# Tuning a helical minibinder against an archaeal cyclophilin-like protein

The starting design was a 65-residue minibinder that laid its first and third helices against an archaeal cyclophilin TM1367-like domain-containing protein.

Target sequence: MAGISRIPVRILLEGVGETAGELIRFWAPRTVEAVVKALPLEGKAALWPGEIYFPVSLRMGLEKAKAVVEAGTIAYWPQGSALCLFYAQTKPYSPVNPIGKITGSLEPLKKTGRGTIIKMEKTESSG

Starting binder: DLRLIQLTFQAVRKIVKAGEEVTEEAVSREFEKKGFKRSEYEKYVKRFFKVMPEHIPIFEEVFRQ

In silico complex, binder last:
Amino acid sequence: MAGISRIPVRILLEGVGETAGELIRFWAPRTVEAVVKALPLEGKAALWPGEIYFPVSLRMGLEKAKAVVEAGTIAYWPQGSALCLFYAQTKPYSPVNPIGKITGSLEPLKKTGRGTIIKMEKTESSG
Amino acid sequence: DLRLIQLTFQAVRKIVKAGEEVTEEAVSREFEKKGFKRSEYEKYVKRFFKVMPEHIPIFEEVFRQ
């Protein structure tokens, strides 16, 4: 059950470290499917209080969007076409689609500077 | 108001795709083309430029694609 509905990912922060997460299909099925099909994704970090985000070449609309999200949320931001990684409870600039959770440490996210290359990729179950 | 936030980003995308500079005046003109009065959009446009100025180069890179 969990292996079909949840997709483990590695989040690499060039020059900073890495952490892990998982994408959760039931939270935003259309958005998660589009993200999963596009992995690996990468971009340059931008900062927002409580989160970092990186733009991606996806154009998705709102899907079960939230105005406030919890620490450890992975979300897609339709207005900025970006993936967002939250390390605190945050009200983003505009609503985001929650698509998953950070399962590893949040500390690398807090240390990430503007312009850091962020890469998200699928992981193998053995890896 | 989510609609006005969406329209602000739509204006920014249009300006970037046209190869023009993203300025408060340029975004305001896009709202006026859609029939909005200055009093209706001004605070959303000003907020964008107050909180997002360092993010504009990122949008210019991404939206141009």

Binder helix 1 ran past target Pro95, Tyr93 and Gln79, while helix 3 covered target Trp48, Tyr53, Ala46 and Pro55. Both helices reached the aromatic rings of target Trp77 and Tyr93.

All structures and binding effects here were computed, and only experiments could confirm them. Each round started from the incumbent, the best design up to that point, and every substitution was in the binder.

## The edges around target Pro55, Gln79 and Gly80

Round 1 tried p.Lys50Arg/p.Val62Gly in helix 3, where Lys50 had no lasting target contact and Val62 rested on target Pro55. The pair was expected to help, and it became the incumbent. Binder Arg50 also found no partner, Gly62 only grazed target Pro55, and binder Phe63 now settled on target Gly80. Removing the branched valine may have let that ring approach, though neither substitution was tested alone.

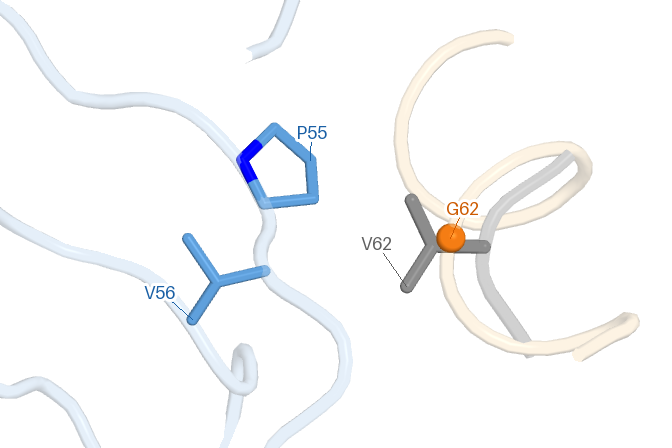
The p.Val62Gly site with target Pro55 and Val56, showing the old side chain in gray, the new residue in orange and target residues in blue. Throughout, dashed lines are the polar contacts of just the one model drawn; a bond that most other predictions lack is treated as absent in the text.

Round 2 made p.Gln6Ser in helix 1, where the glutamine brushed target Leu62 and Gln79. It was expected to make little difference, so the incumbent stayed. The serine hydrogen-bonded to target Gln79, perhaps gaining little because such bonds compete with water.

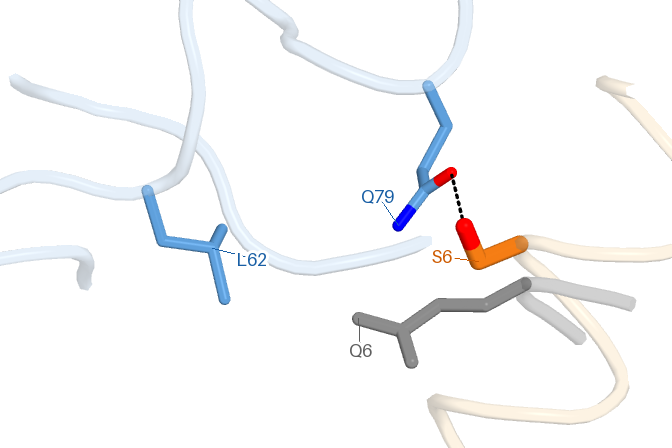
The p.Gln6Ser substitution beside target Leu62 and Gln79.

In round 3, p.Phe63Arg replaced the helix 3 ring lying on target Gly80. This was expected to hurt badly and was dropped. The variant could not be placed reliably on the target. Glycine leaves its backbone exposed, which probably suited a flat ring better than a flexible, charged chain.

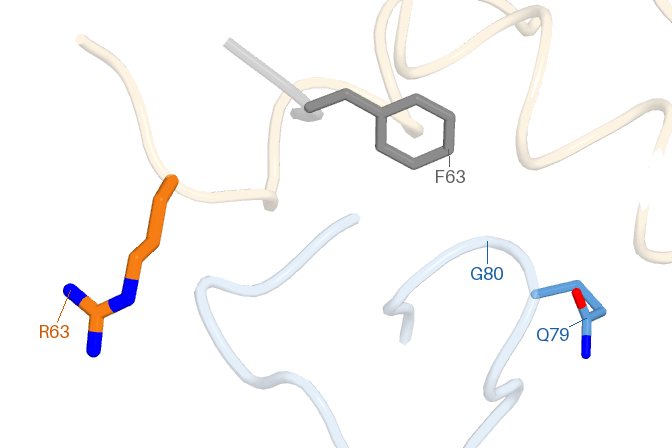
The p.Phe63Arg variant laid onto the earlier pose, with target Gln79 and Gly80.

## The surface around target Tyr93

Round 4 combined p.Phe9Ser/p.Glu61Gln/p.Phe63Ser. Phe9, in helix 1, had nestled against target Trp77, Gln79 and Tyr93. In helix 3, Glu61 had formed a salt bridge with target Lys44, and Phe63 had covered target Gly80. The combination was expected to hurt severely and was discarded. No dependable binding arrangement emerged, plausibly because serines could not replace the aromatic surface, although the lost charge may also have mattered.

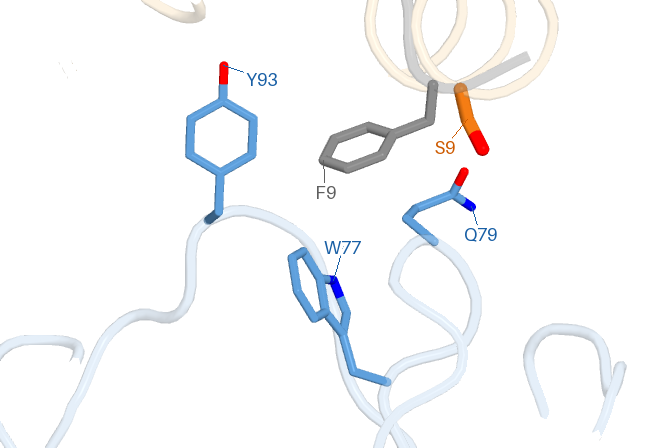
The p.Phe9Ser site overlaid on the earlier pose, with target Trp77, Gln79 and Tyr93.

Round 5 brought p.Ile5Lys/p.Phe9Leu/p.Ile58Thr. Besides the same Phe9 ring, it replaced helix 1's Ile5, which leaned on target Tyr93, and helix 3's Ile58, which met target Ala46 and Pro55. The incumbent survived, as these substitutions were expected to hurt greatly. The binder's placement was uncertain. Added charge and a lost ring beside target Tyr93 offered one possible explanation.

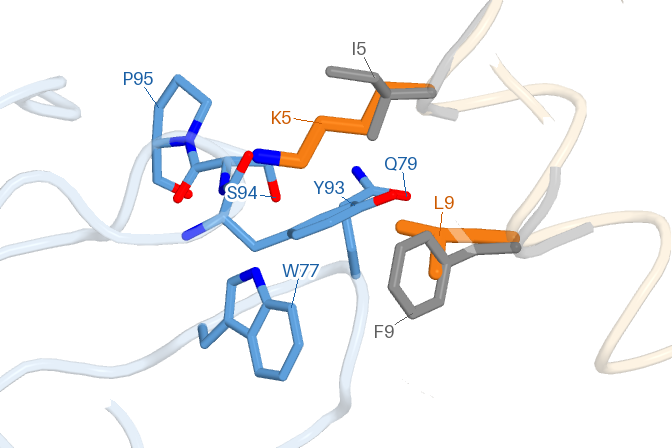
The p.Ile5Lys/p.Phe9Leu sites on the earlier pose, with target Trp77, Gln79, Tyr93 and Pro95.

Round 6 tested p.Leu2Glu/p.Arg47Leu. Leu2, early in helix 1, had touched target Pro95, and Arg47 in helix 3 had lain along target Tyr93. Expected to hurt considerably, the pair was set aside. It gave no trustworthy complex. A carboxylate may have been a poor neighbour for the nonpolar proline, but the arginine's loss could not be separated from that.

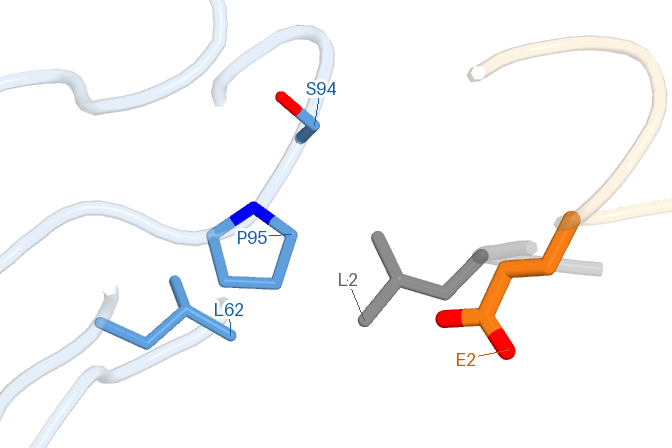
The p.Leu2Glu substitution near target Leu62, Ser94 and Pro95.

Round 7 introduced p.Phe48Trp/p.Glu61Leu in helix 3, where Phe48 had a backbone hydrogen bond to target Tyr93 and Glu61 paired with target Lys44. This was expected to hurt and was not kept. The new contacts were uncertain, but leucine could not form the salt bridge, and the larger indole might have crowded its surroundings.

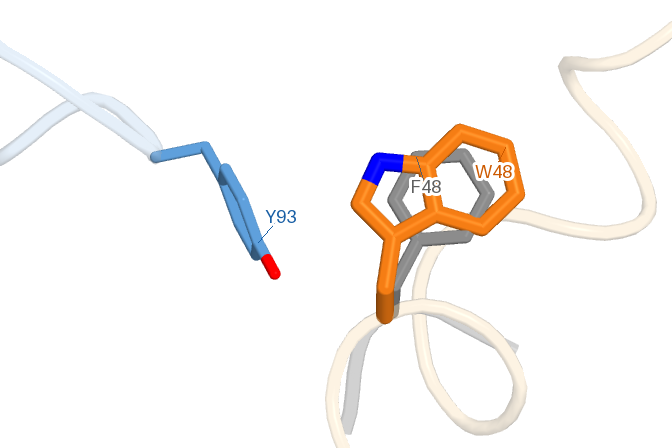
The p.Phe48Trp substitution next to target Tyr93.

## Helix 3 across the target's strands

Round 8 made p.Ile58Thr alone, at the position contacting target Ala46 and Pro55. It was expected to help greatly and was carried forward. Threonine touched the same residues, so the contacts did not explain the gain. A smaller, more polar branched side chain may simply have fitted better. The result also suggested that round 5 had suffered from its helix 1 substitutions.

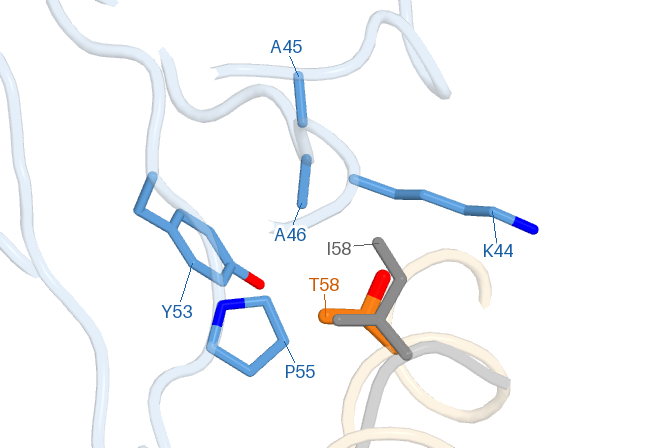
The p.Ile58Thr substitution among target Lys44, Ala46, Tyr53 and Pro55.

Round 9 paired p.Tyr44Ala/p.Val51Glu. Binder Tyr44 had no persistent target contact, whereas Val51 sat against target Trp48 and Tyr93. The pair was expected to hurt sharply, leaving the incumbent in place. No reliable pose was found, possibly because placing glutamate against those rings meant stripping water from a charge.

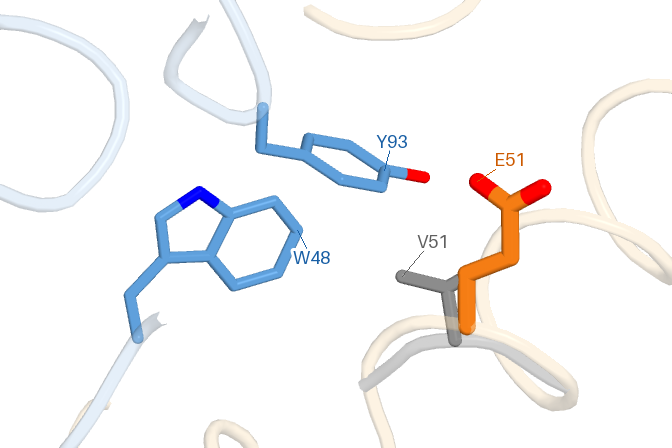
The p.Val51Glu site superimposed on the earlier pose, with target Trp48 and Tyr93.

In round 10, p.Met52Ala shortened another side chain touching target Trp48 and Tyr93. This single substitution was expected to hurt badly and was rejected. The binding arrangement became uncertain, and alanine was probably too short to fill the space beside the rings.

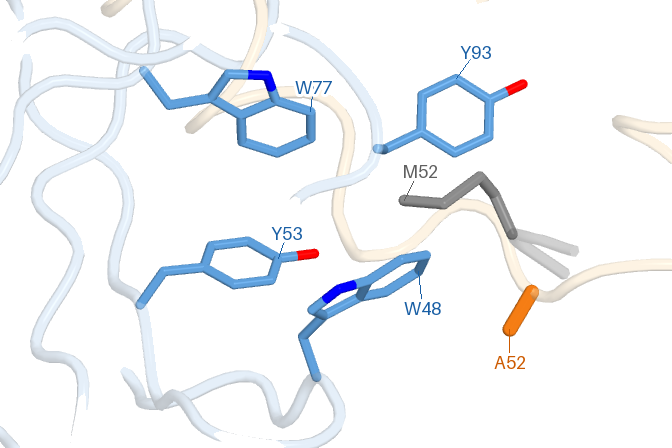
The p.Met52Ala variant on the earlier pose, with target Trp48, Tyr53, Trp77 and Tyr93.

Round 11 applied p.Arg50Lys/p.Thr58Glu/p.Phe59Leu. In the binder, Arg50 had no regular partner, Thr58 met target Ala46 and Pro55, and Phe59 pressed on target Trp77. Together they were expected to hurt greatly, and none was retained. Binder Lys50 remained unpaired, Glu58 formed a salt bridge with target Arg114, and Leu59 touched target Trp77 and Gly80. However, binder Met52 lost target Trp48. The new ion pair may have come at the cost of nonpolar packing.

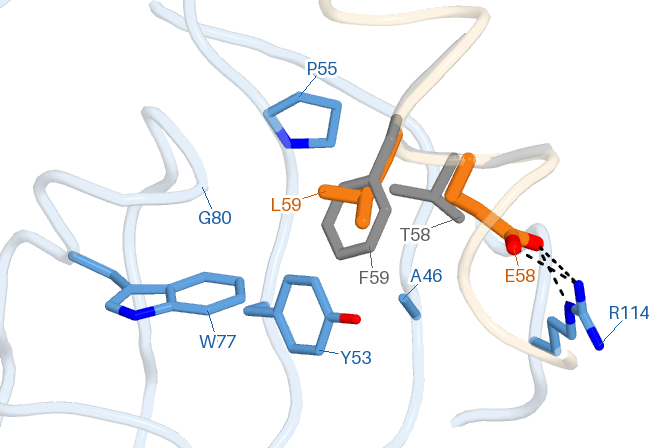
The p.Thr58Glu/p.Phe59Leu sites with target Ala46, Pro55, Trp77, Gly80 and Arg114.

Round 12 tried p.Tyr44Ala/p.Pro53Gly/p.Phe59Leu. Of these helix 3 residues, only Phe59 had a consistent contact, with target Trp77. The set was expected to help and became the incumbent. Binder Leu59 kept that contact, while Ala44 and Gly53 stayed off the interface. Binder Met52 now also reached target Trp77, and binder Arg47 eased away from target Tyr93. The smaller leucine or the removal of proline may have let the helix resettle. Since two of these substitutions had appeared in rounds 9 and 11, the glutamates became the likelier culprits there.

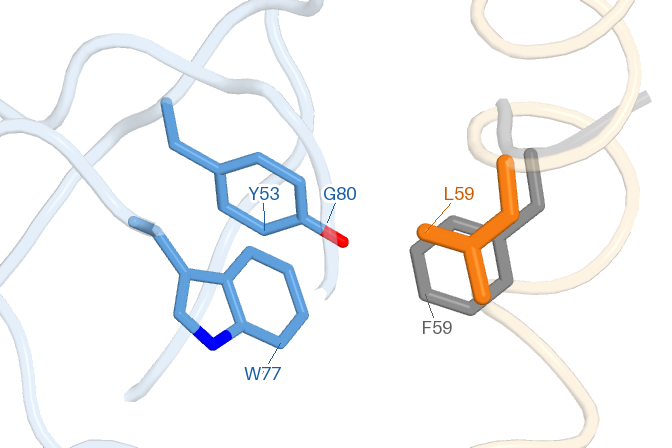
The p.Phe59Leu substitution beside target Tyr53, Trp77 and Gly80.

## Both helices around target Trp77

Round 13 combined p.Arg13Asn/p.Arg47Gly/p.Leu59Ala. Arg13, in helix 1, had hydrogen-bonded to target Ser81 and the backbone of target Pro78 and Gln79, while lying against target Arg59 despite their like charges. Binder Arg47 had skimmed target Tyr93, and Leu59 had rested on target Trp77. This was expected to hurt severely and was dropped. No convincing pose remained. Asparagine probably lacked the reach for arginine's hydrogen bonds, though the other truncations could have cost packing or helix stability.

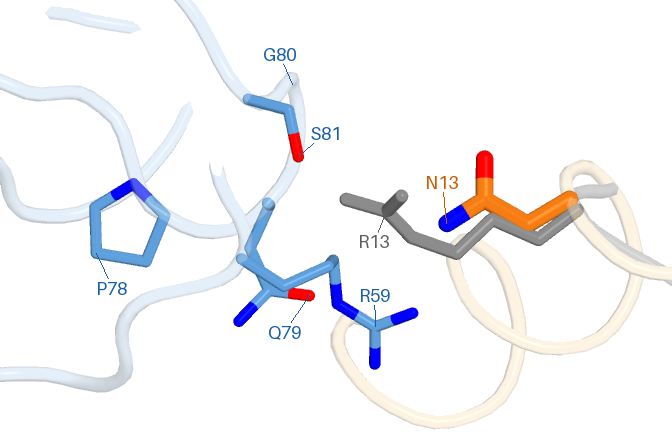
The p.Arg13Asn site on the earlier pose, with target Arg59, Pro78, Gln79 and Ser81.

Round 14 tested p.Gln6Leu/p.Phe9Trp/p.Gly62Phe. By then binder Gln6 lay against target Gln79, Phe9 still met target Trp77, Gln79 and Tyr93, and Gly62 just reached target Pro55. The incumbent held, because the trio was expected to hurt badly. The variant's position was unresolved, and added bulk at binder position 9 or 62 may have prevented close seating.

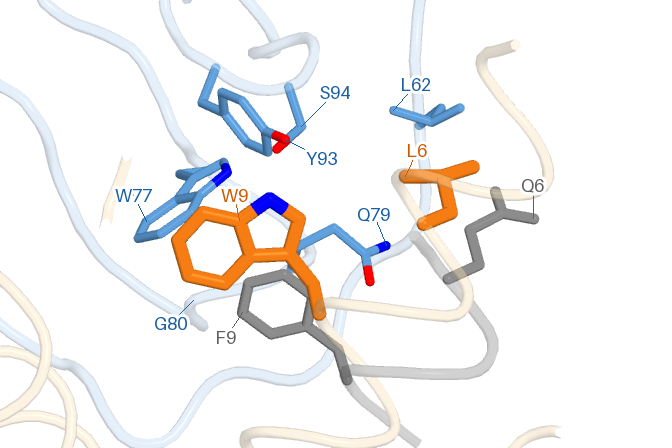
The p.Gln6Leu/p.Phe9Trp sites with target Leu62, Trp77, Gln79 and Tyr93.

Round 15 restored starting residues through p.Thr58Ile/p.Gly62Val, where the threonine contacted target Ala46 and Pro55 and the glycine grazed that proline. The reversal was expected to hurt greatly and was not adopted. Isoleucine kept threonine's partners, and valine sat on target Pro55. Yet binder Arg13 lost its bonds to the backbone of target Pro78 and Gln79, and binder Leu59 left target Trp77. Extra local bulk seemingly shifted the binder away from contacts elsewhere.

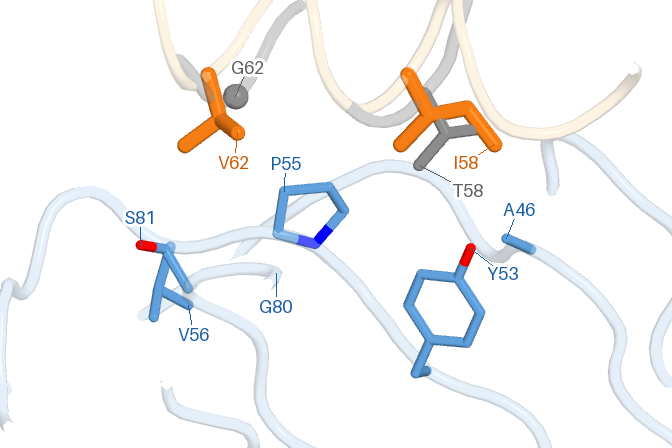
The p.Thr58Ile/p.Gly62Val sites with target Ala46, Tyr53, Pro55 and Gly80.

Round 16 made p.Leu2Ile/p.Phe9Met/p.Gln65Tyr. Binder Leu2 had touched target Pro95, Phe9 had its usual partners, and the terminal Gln65 had brushed target Ser57. The set was expected to hurt, so it was left behind. Binder Ile2 and Met9 retained their predecessors' contacts, Tyr65 settled on target Ser57, and Phe63 gained target Ser81. Binder Arg13, however, lost its bond to the backbone of target Gln79. That loss, or the missing ring at position 9, may have outweighed the additions.

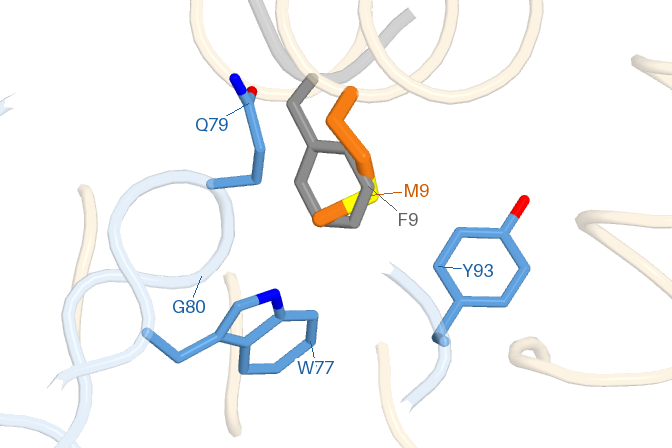
The p.Phe9Met substitution among target Trp77, Gln79, Gly80 and Tyr93.

Round 17 placed p.Met52Phe where methionine met target Trp48, Trp77 and Tyr93. It was expected to hurt severely and was discarded. Phenylalanine touched the same rings, and binder His55 gained target Trp48. However, packing was lost between binder Arg13 and target Arg59, and between binder Phe48 and target Tyr93. A rigid ring probably fitted this space less well than flexible methionine.

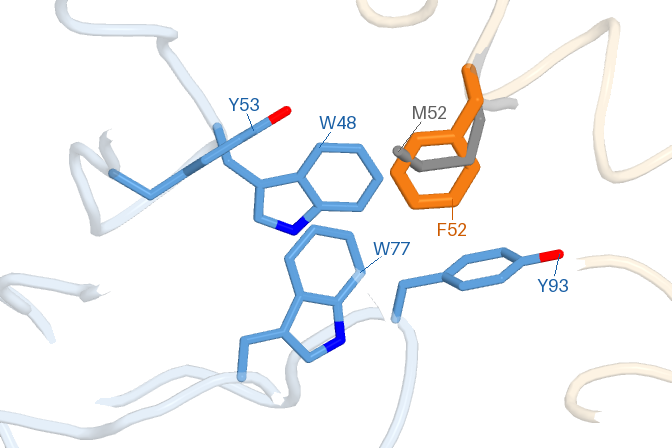
The p.Met52Phe substitution amid target Trp48, Tyr53, Trp77 and Tyr93.

## The whole interface

The best design was the one from round 12, carrying p.Tyr44Ala/p.Lys50Arg/p.Pro53Gly/p.Ile58Thr/p.Phe59Leu/p.Val62Gly. Together these were expected to help greatly relative to the start, and the interface was predicted with confidence.

Final binder: DLRLIQLTFQAVRKIVKAGEEVTEEAVSREFEKKGFKRSEYEKAVKRFFRVMGEHIPTLEEGFRQ

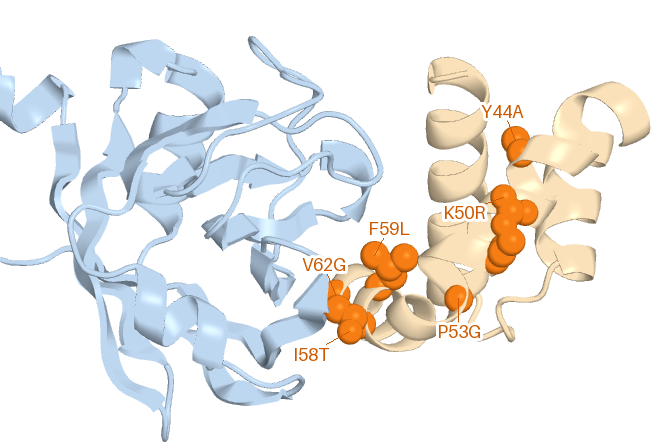
The final complex, with the target in pale blue, the binder in pale orange and side chains differing from the start as orange spheres.

The predictions favored closely fitted nonpolar side chains against target Trp48, Trp77 and Tyr93. Binder Met52 had the clearest support, since both alanine and phenylalanine fared much worse. The case for binder Ile5, Phe9, Val51 and Leu59 rested on contacts and combined substitutions.

Around that core, they favored a binder with Phe63 over target Gly80, small Thr58 and probably Gly62 near target Pro55, and a long hydrogen-bond donor, Arg13, reaching target Pro78, Gln79 and Ser81. Binder His55 hydrogen-bonded to target Tyr53 but was never varied. The predictions disfavored new charges on nonpolar patches, added bulk near target Pro55, and local contacts gained at the expense of the rest of the interface.